A tyrosine sits on a strand of 7,8-dihydroneopterin aldolase from Bacteroidales, offering a binder both a ring to lean on and a hydroxyl to hydrogen-bond with. The site around it takes in charged strand residues, a stretch of helix and a loop with two consecutive prolines.

The target sequence: MVKKQSMTITQSRIHLHDMRFYAYHGVIEQERRVGGEYIVSLCVDADLSRPVVSDSVNDTLNYAELYRVVAKEMSQPSCLLEHVAGRIGQRVLDNFPQVKTLNVRVTKCNPPMGADCKGASVEMTIER

The starting design, a 74-residue minibinder: GRSRAQEEELRIYLRYNKRRFSRFLRYKRRNGDADDDEFEKVAKITSLEQVEELYEEIKEDYLEYLRYRRRYRR

Co-folded model of the target and the binder:
């Protein structure tokens, strides 16, 4: 068979949108005891050429495993959102060699004084 | 003594906690499970100790509500 690939994938991404967590991050002791609501969004750039062709679960990047990595890091308190975001990024790179670049956003759902908003976020784009 | 900045941070934190617990209690009331005592406790929150006491009292139901809300969020 001469014609095996009639297309070229130049970029592929996996998104985990607005994963919700209850977590105990914060510099204030009460935040670490009482906890709060958090939202994490993760976007990973990875080469998905093989599973496009093979339709094999073993060739792709598993969404459930990505979620478990995020959940594990969110279950471990940090004082700063930057610190937990960094941990998430590092763990994803460590566990998923096919990830070249990722973007992680951690939102603390703790409204500002008098403002009706989703909260405050730290967002990082991390490269291998 | 707390500084003016620390007093403002405390007010923001107390307001946030009063809002989130009130939202949960209104959900409980719509489902027939409300206790008027709980609403009174939220309204009277003026200290970190009271936030912690109420959280420990409602914790299991509150965390269950959050898990359930995530599933049916609009």
């Amino acid at each position: 068979m001469v014609k095996k690939q009639s297309m070229t994938i130049t970029q592929s991404r996996i998104h985990l949108h607005d994963m919700r967590f209850y977590a105990y991050h914060g510099v204030i002791e009460q935040e670490r005891r009482v906890g709060g609501e958090y939202i994490v969004s993760l976007c990973v750039d990875a080469d998905l050429s093989r599973p496009v062709v093979s339709d094999s679960v073993n060739d792709t990047l598993n969404y459930a495993e990505l979620y478990r990595v995020v959940a594990k890091e969110m279950s471990q308190p940090s004082c700063l959102l930057e610190h937990v975001a960094g941990r998430i990024g590092q763990r994803v790179l460590d566990n998923f060699p096919q990830v070249k670049t990722l973007n992680v956003r951690v939102t603390k759902c703790n409204p500002p004084m008098g403002a009706d908003c989703k909260g405050a976020s730290v967002e990082m784009t991390i490269e291998r | 003594g707390r500084s003016r900045a620390q007093e403002e941070e405390l007010r923001i934190y107390l307001r946030y906690n009063k809002r989130r617990f009130s939202r949960f209690l209104r959900y409980k009331r719509r489902n027939g499970d409300a206790d008027d005592d709980e609403f009174e406790k939220v309204a009277k929150i003026t200290s970190l100790e009271q936030v912690e006491e109420l959280y420990e009292e409602i914790k299991e139901d509150y965390l269950e509500y959050l898990r359930y809300r995530r599933r049916y969020r609009r």

The binder meets this site with its first and third helices. Each new design is made from the current lead, the best so far, and compared with it. All structures and binding outcomes here are computed, with no measurements behind them.

We begin with Y55L/L63K/R69Q, which is predicted to diminish binding. In the starting design, binder Y55 and L63 rest against that strand tyrosine, the target's Y22. Y55 also hydrogen-bonds to target Y24, and binder R69 forms a salt bridge with target E37. The variant has no reliable placement, so the cost cannot be divided among these third-helix replacements. The starting design remains the current lead.

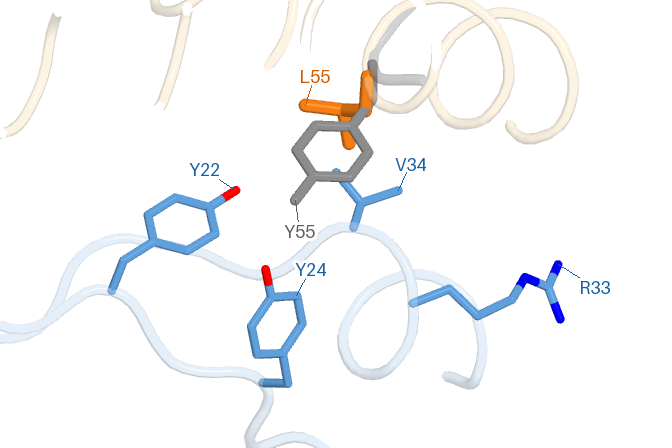
Y55L laid onto the earlier pose, with the old side chain gray, the new one orange, and target Y22, Y24, R33 and V34 blue. In every panel, a dashed line is a polar contact in that particular model; the description keeps to bonds found in a majority of the models.

If the binder takes on E52V, its engagement with the target will likely be enhanced. This third-helix position gives up a salt bridge with target R33, but valine still lies against R33 and V34 and adds Q30. A compact nonpolar group seems to suit this face of the target helix better than a charge. Nearby, binder Y55 loses a hydrogen bond to the target backbone and settles against Y24. E52V is carried forward.

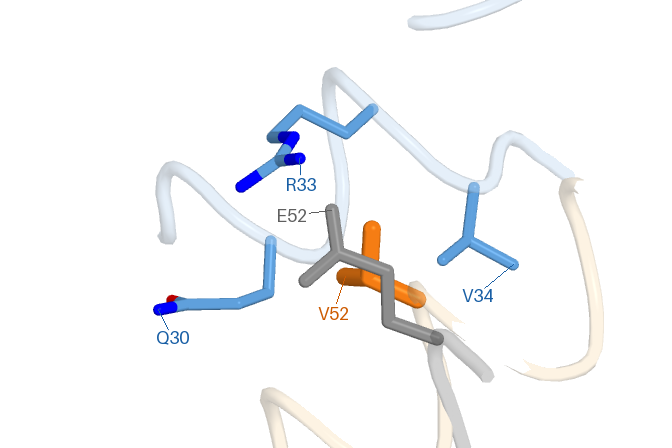
E52V beside target Q30, R33 and V34.

The Y55D/L63F variant's engagement likely fades sharply. Binder Y55 covers target Y22, Y24 and V34, and aspartate would put a small charged group on that largely nonpolar patch. Phenylalanine might also fit poorly where L63 meets target Y22. With no trustworthy pose, both explanations are guesses.

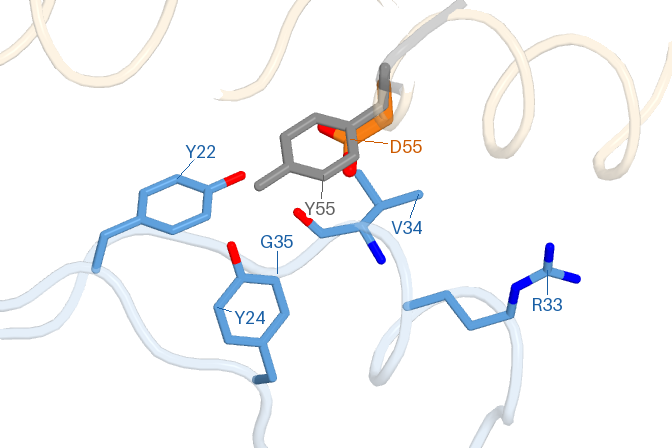
Y55D laid onto the earlier pose, near target Y22, Y24 and V34.

Next comes E9N/R20M/E56D, and predicted binding is greatly diminished. In the current lead, the binder's R20 reaches from the first helix to hydrogen-bond with target Y22 and the backbone of G35, which a methionine side chain cannot reproduce. That may matter more than changing binder E9, against target M113, or E56, which grazes target R33, but the variant cannot be placed with confidence.

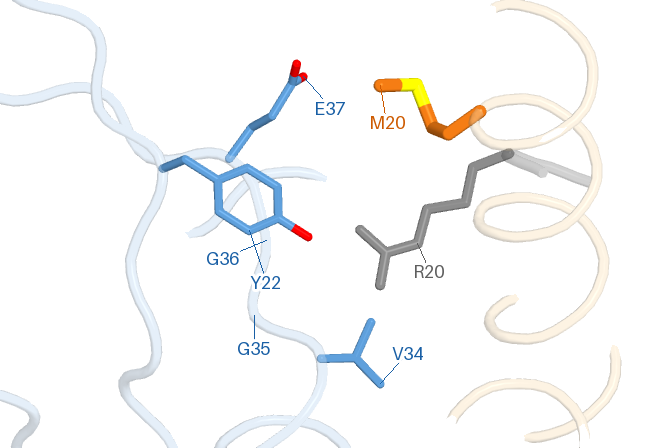
R20M with target Y22, V34, G35, G36 and E37.

With Y16N/R70W, engagement will likely be greatly enhanced. Near the end of the third helix, binder R70 lies against another positive residue, the target's R20. Tryptophan removes that pairing, spreads over target R20, F21, Y22 and E37, and hydrogen-bonds to E37. On the first helix, N16 trades tyrosine's packing against target N110 for a hydrogen bond to its backbone. Either could drive the gain, and both join the current lead.

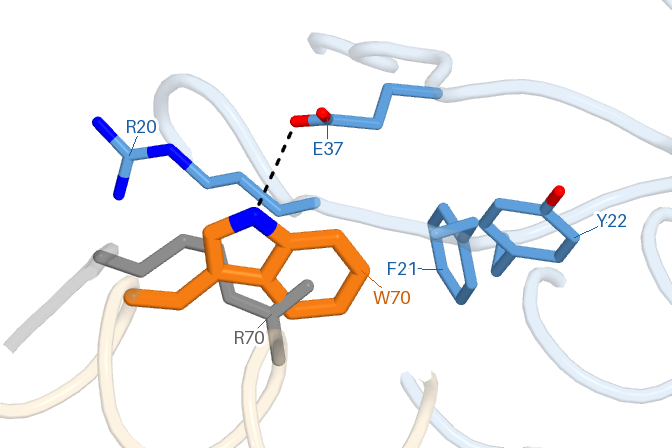
R70W against target R20, F21, Y22 and E37.

The Y55F/K59Q/R74Y variant's engagement likely remains steady. Binder F55 keeps its ring on target Y22 and V34 but loses the hydrogen bond to Y24, while binder Q59 gains one to that same residue, possibly compensating. At the binder's tail, Y74 finds no lasting partner. The current lead stands.

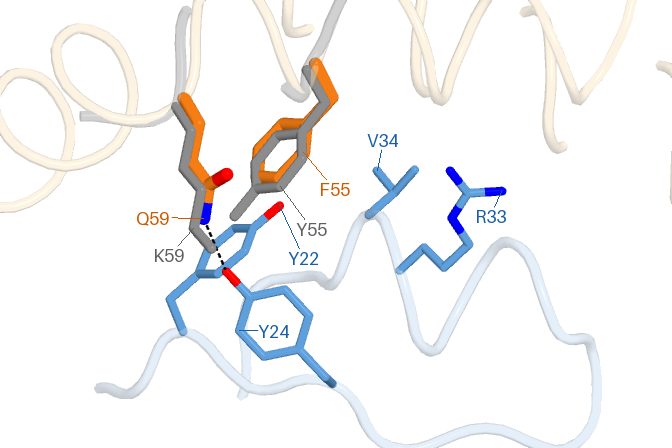
Y55F and K59Q near target Y22, Y24, R33 and V34.

Here N16G/R20N/L48A/W70D is examined, and modelled binding drops steeply. Binder positions 16 and 20 both lose their hydrogen bonds, although A48 still touches target Q30. D70 gains a salt bridge with target R20, but it surrenders tryptophan's broad coverage and brings a negative charge close to target E37. The new ion pair apparently cannot pay for all that.

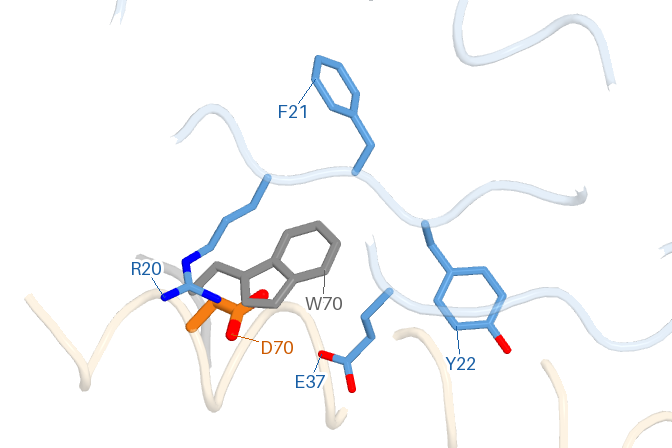
W70D with target R20, F21, Y22 and E37.

If the binder takes on I12V/R74K, engagement will likely be preserved. Position 12, on the first helix, shifts its contact along the target loop from G114 to P112 and M113, seemingly an even trade. Binder K74 makes no steady contact, and the arginine it replaces only brushes target R20. Neither replacement is kept.

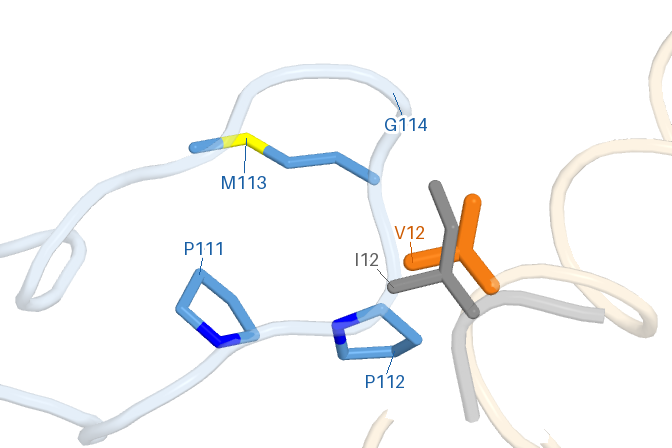
I12V beside target P111, P112, M113 and G114.

The N16D/F21N/E49D/W70A variant's hold likely weakens a great deal. Binder D16 loses the hydrogen bond to the backbone of target N110, N21 has no stable contact, and A70 reaches only target R20. D49 retains the salt bridge with target R33. The whole binder shifts, and its R20 no longer bonds to target Y22, so the damage appears to extend beyond the replaced positions.

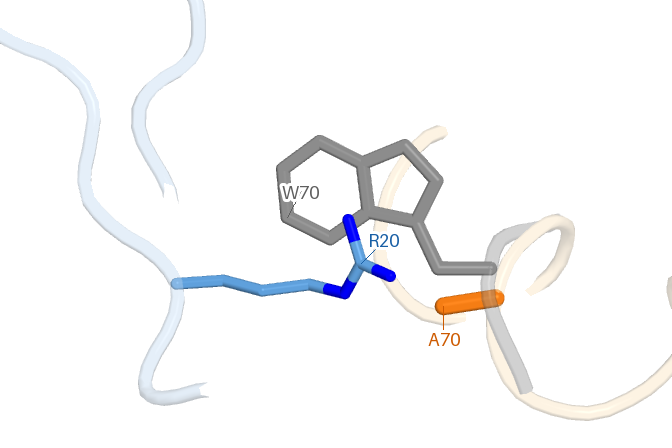
W70A near target R20, with the old binder laid onto the new pose.

Now consider L48R/Y62F, for which predicted binding is much diminished. On the third helix, L48 rests on target Q30 and Y62 on target Y22. One replacement introduces a long charged chain and the other removes a hydroxyl. No dependable pose emerges to show which matters more.

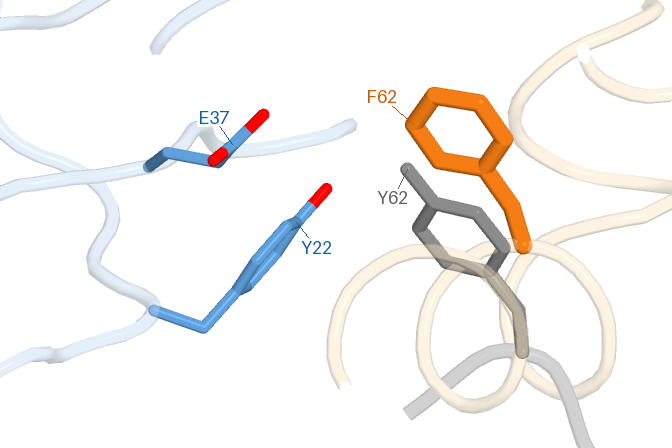
Y62F beside target Y22 and E37.

Given V52F/Y62Q/R69E, engagement will likely be severely impaired. Phenylalanine may be too bulky for binder V52's place against the target helix, Q62 removes a ring from target Y22, and E69 reverses the charge that pairs with target E37. Each is a plausible liability, though the variant's binding position is uncertain.

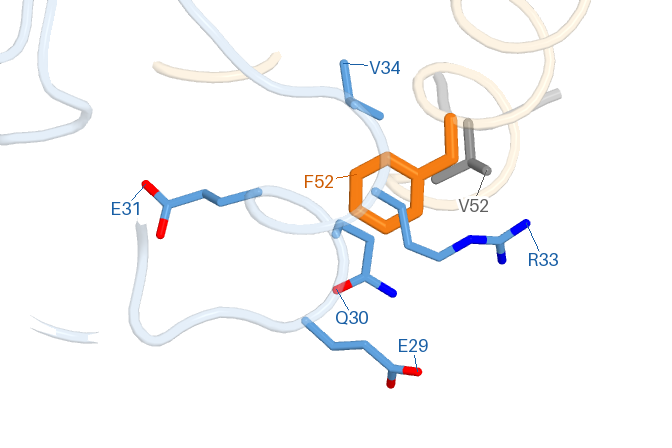
V52F laid onto the earlier pose, among target E29, Q30, E31, R33 and V34.

The I12E/L66V/R74Q variant's engagement likely intensifies. Binder E12 keeps contact with target G114 and adds P112, perhaps because its longer chain can lie along the loop. On the third helix, V66 stays on target E37 but leaves Y22, and the terminal Q74 has no regular partner. These small shifts do not clearly explain the gain, but the design becomes the current lead.

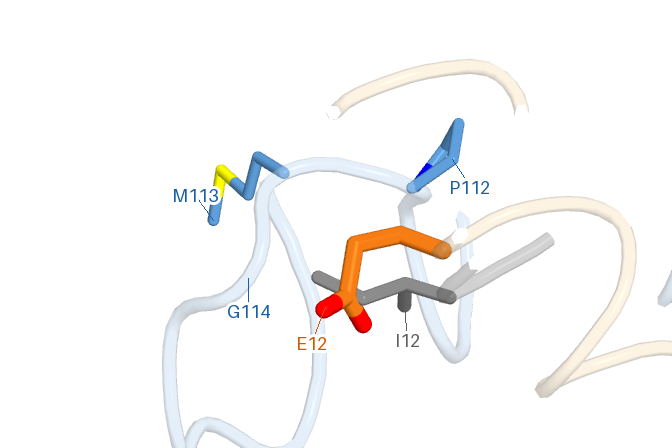
I12E along target P112, M113 and G114.

With F21Y/L63I under examination, computed binding falls a long way. Binder position 21 still only skims target V34, and I63 still meets target Y22. Binder E12 loses touch with target G114, but the contacts offer little reason for so large a drop.

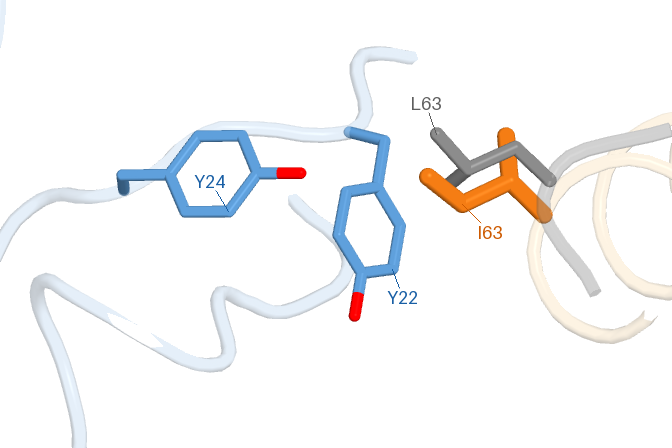
L63I near target Y22 and Y24.

If the binder adopts V52I/E56V/L63Y, engagement will likely be heavily impaired. Yet each new side chain touches more of the target: I52 adds E29, V56 meets V34, and Y63 adds G36 and E37. The binder also sits differently, which suggests that the original arrangement cannot accommodate these replacements together. More contact need not mean a better fit.

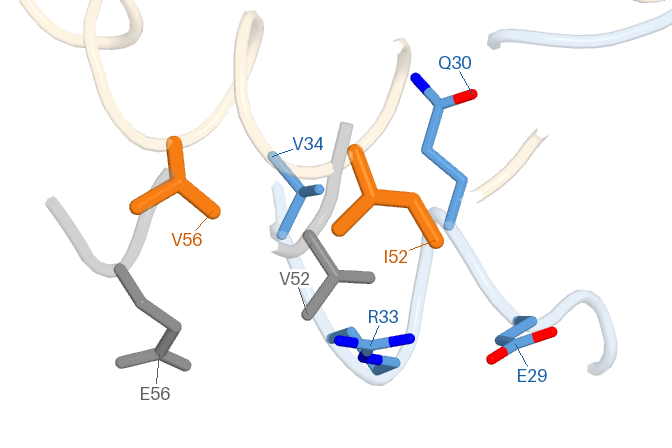
V52I and E56V with target E29, Q30, R33 and V34.

The R20W/E49D variant's engagement likely fades dramatically. Binder W20 leans on target P111 instead of hydrogen-bonding to Y22 and G35, and binder E9, E12 and Y13 each lose a contact with the target's proline loop. D49 exchanges a salt bridge with target R33 for a hydrogen bond to Q30. The bulky ring may be unseating the first helix, though its effect is not isolated.

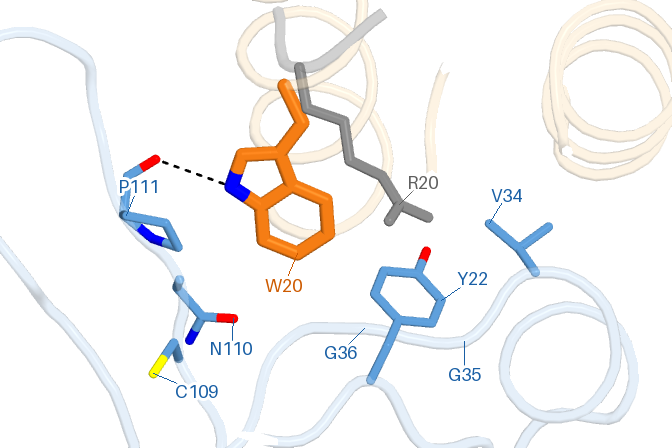
R20W among target Y22, G35, N110 and P111.

Here the replacements are F21L/E49N/L63F/R69S, and binding is expected to be far weaker. Neutral side chains at binder positions 49 and 69 cannot keep the salt bridges with target R33 and E37. The leucine on target Y22 changes again, as does binder F21 at the edge of target V34. No convincing pose is available to separate these effects.

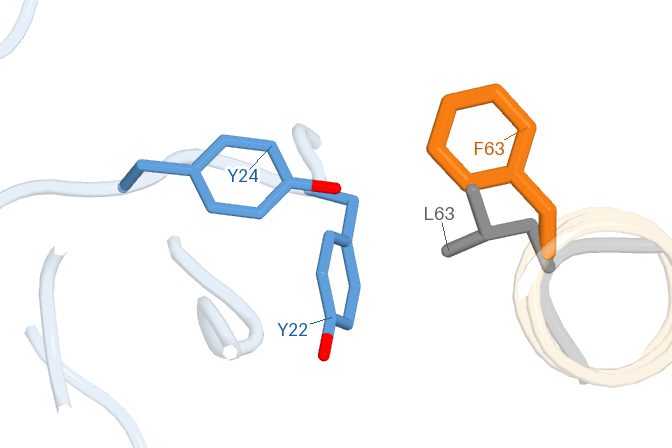
L63F laid onto the earlier pose, beside target Y22 and Y24.

Should the binder take on L10R/Y13F/L14V/Y55F, engagement will likely be enhanced. Binder Y13 touches target E31 and P112, whereas F13 nestles among I28, Q30, E31 and V34. Binder R10 and E9 also reach target I28, while V14 makes no steady contact. F55 stays on target Y22 and V34 without the bond to Y24. Better nonpolar packing by the first helix is a reasonable explanation, and all four replacements enter the current lead.

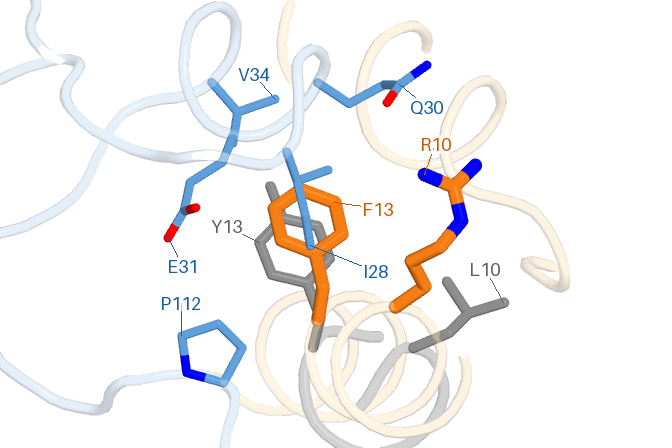
Y13F and L10R with target I28, Q30, E31, V34 and P112.

The E49N variant's engagement likely holds steady. Asparagine keeps the hydrogen bond to target Q30, while shedding both the salt bridge with R33 and the repulsion from nearby E29. The two electrostatic effects may roughly cancel, and the replacement is not kept.

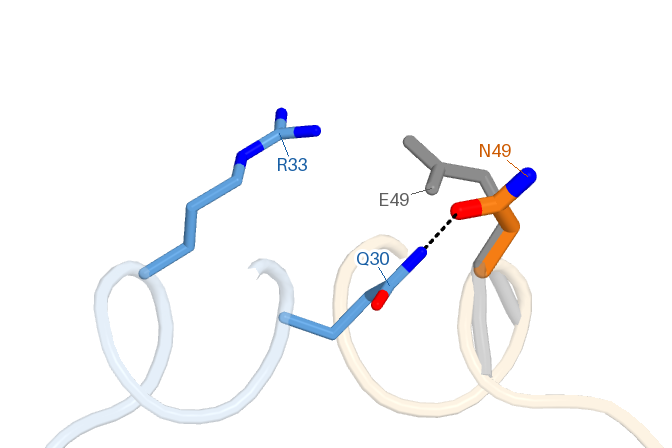
E49N beside target Q30 and R33.

The best design overall therefore carries L10R/I12E/Y13F/L14V/Y16N/E52V/Y55F/L66V/R70W/R74Q. It has a confidently modelled interface and is predicted to bind far better than the start.

Its sequence: GRSRAQEEERREFVRNNKRRFSRFLRYKRRNGDADDDEFEKVAKITSLEQVVELFEEIKEDYLEYVRYRWRYRQ

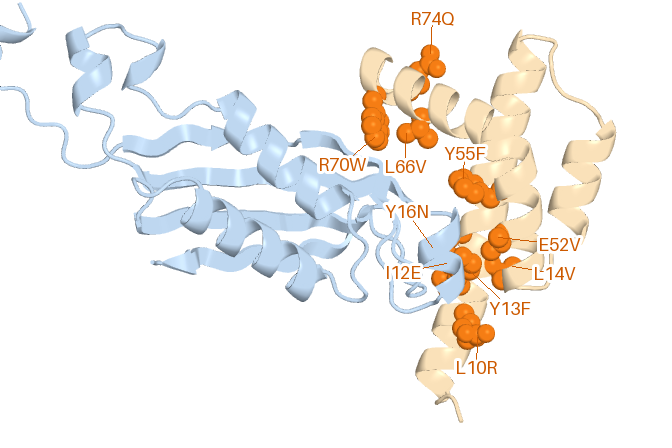
The whole final complex, with the target pale blue, the binder pale orange, and side chains that differ from the start as orange spheres.

So what does this target want? Along its strands, the predictions favor broad packing combined with well-placed polar groups. Binder W70 spans target R20 to Y22 and bonds to E37, binder R69 pairs with that same glutamate, and L63 and an aromatic ring at position 55 rest on target Y22. Tyrosine and phenylalanine both serve at 55. Against the target helix, the clearest preference is valine over glutamate at binder position 52, while position 49 does about as well without its charge.

On the binder's first helix, the favored designs keep R20 bonded to target Y22 and G35, and use asparagine at 16 to bond to the backbone of the proline loop. The best also puts phenylalanine at 13 against target I28 and V34. Binder positions 12 and 74 accept varied side chains.

The predictions disfavor designs that shrink binder W70, remove the ring at 55, enlarge V52, or replace the binder's R20, Y62, L63 or R69. Those replacements all come in combination with others, so each is a warning sign whose individual cost remains unknown.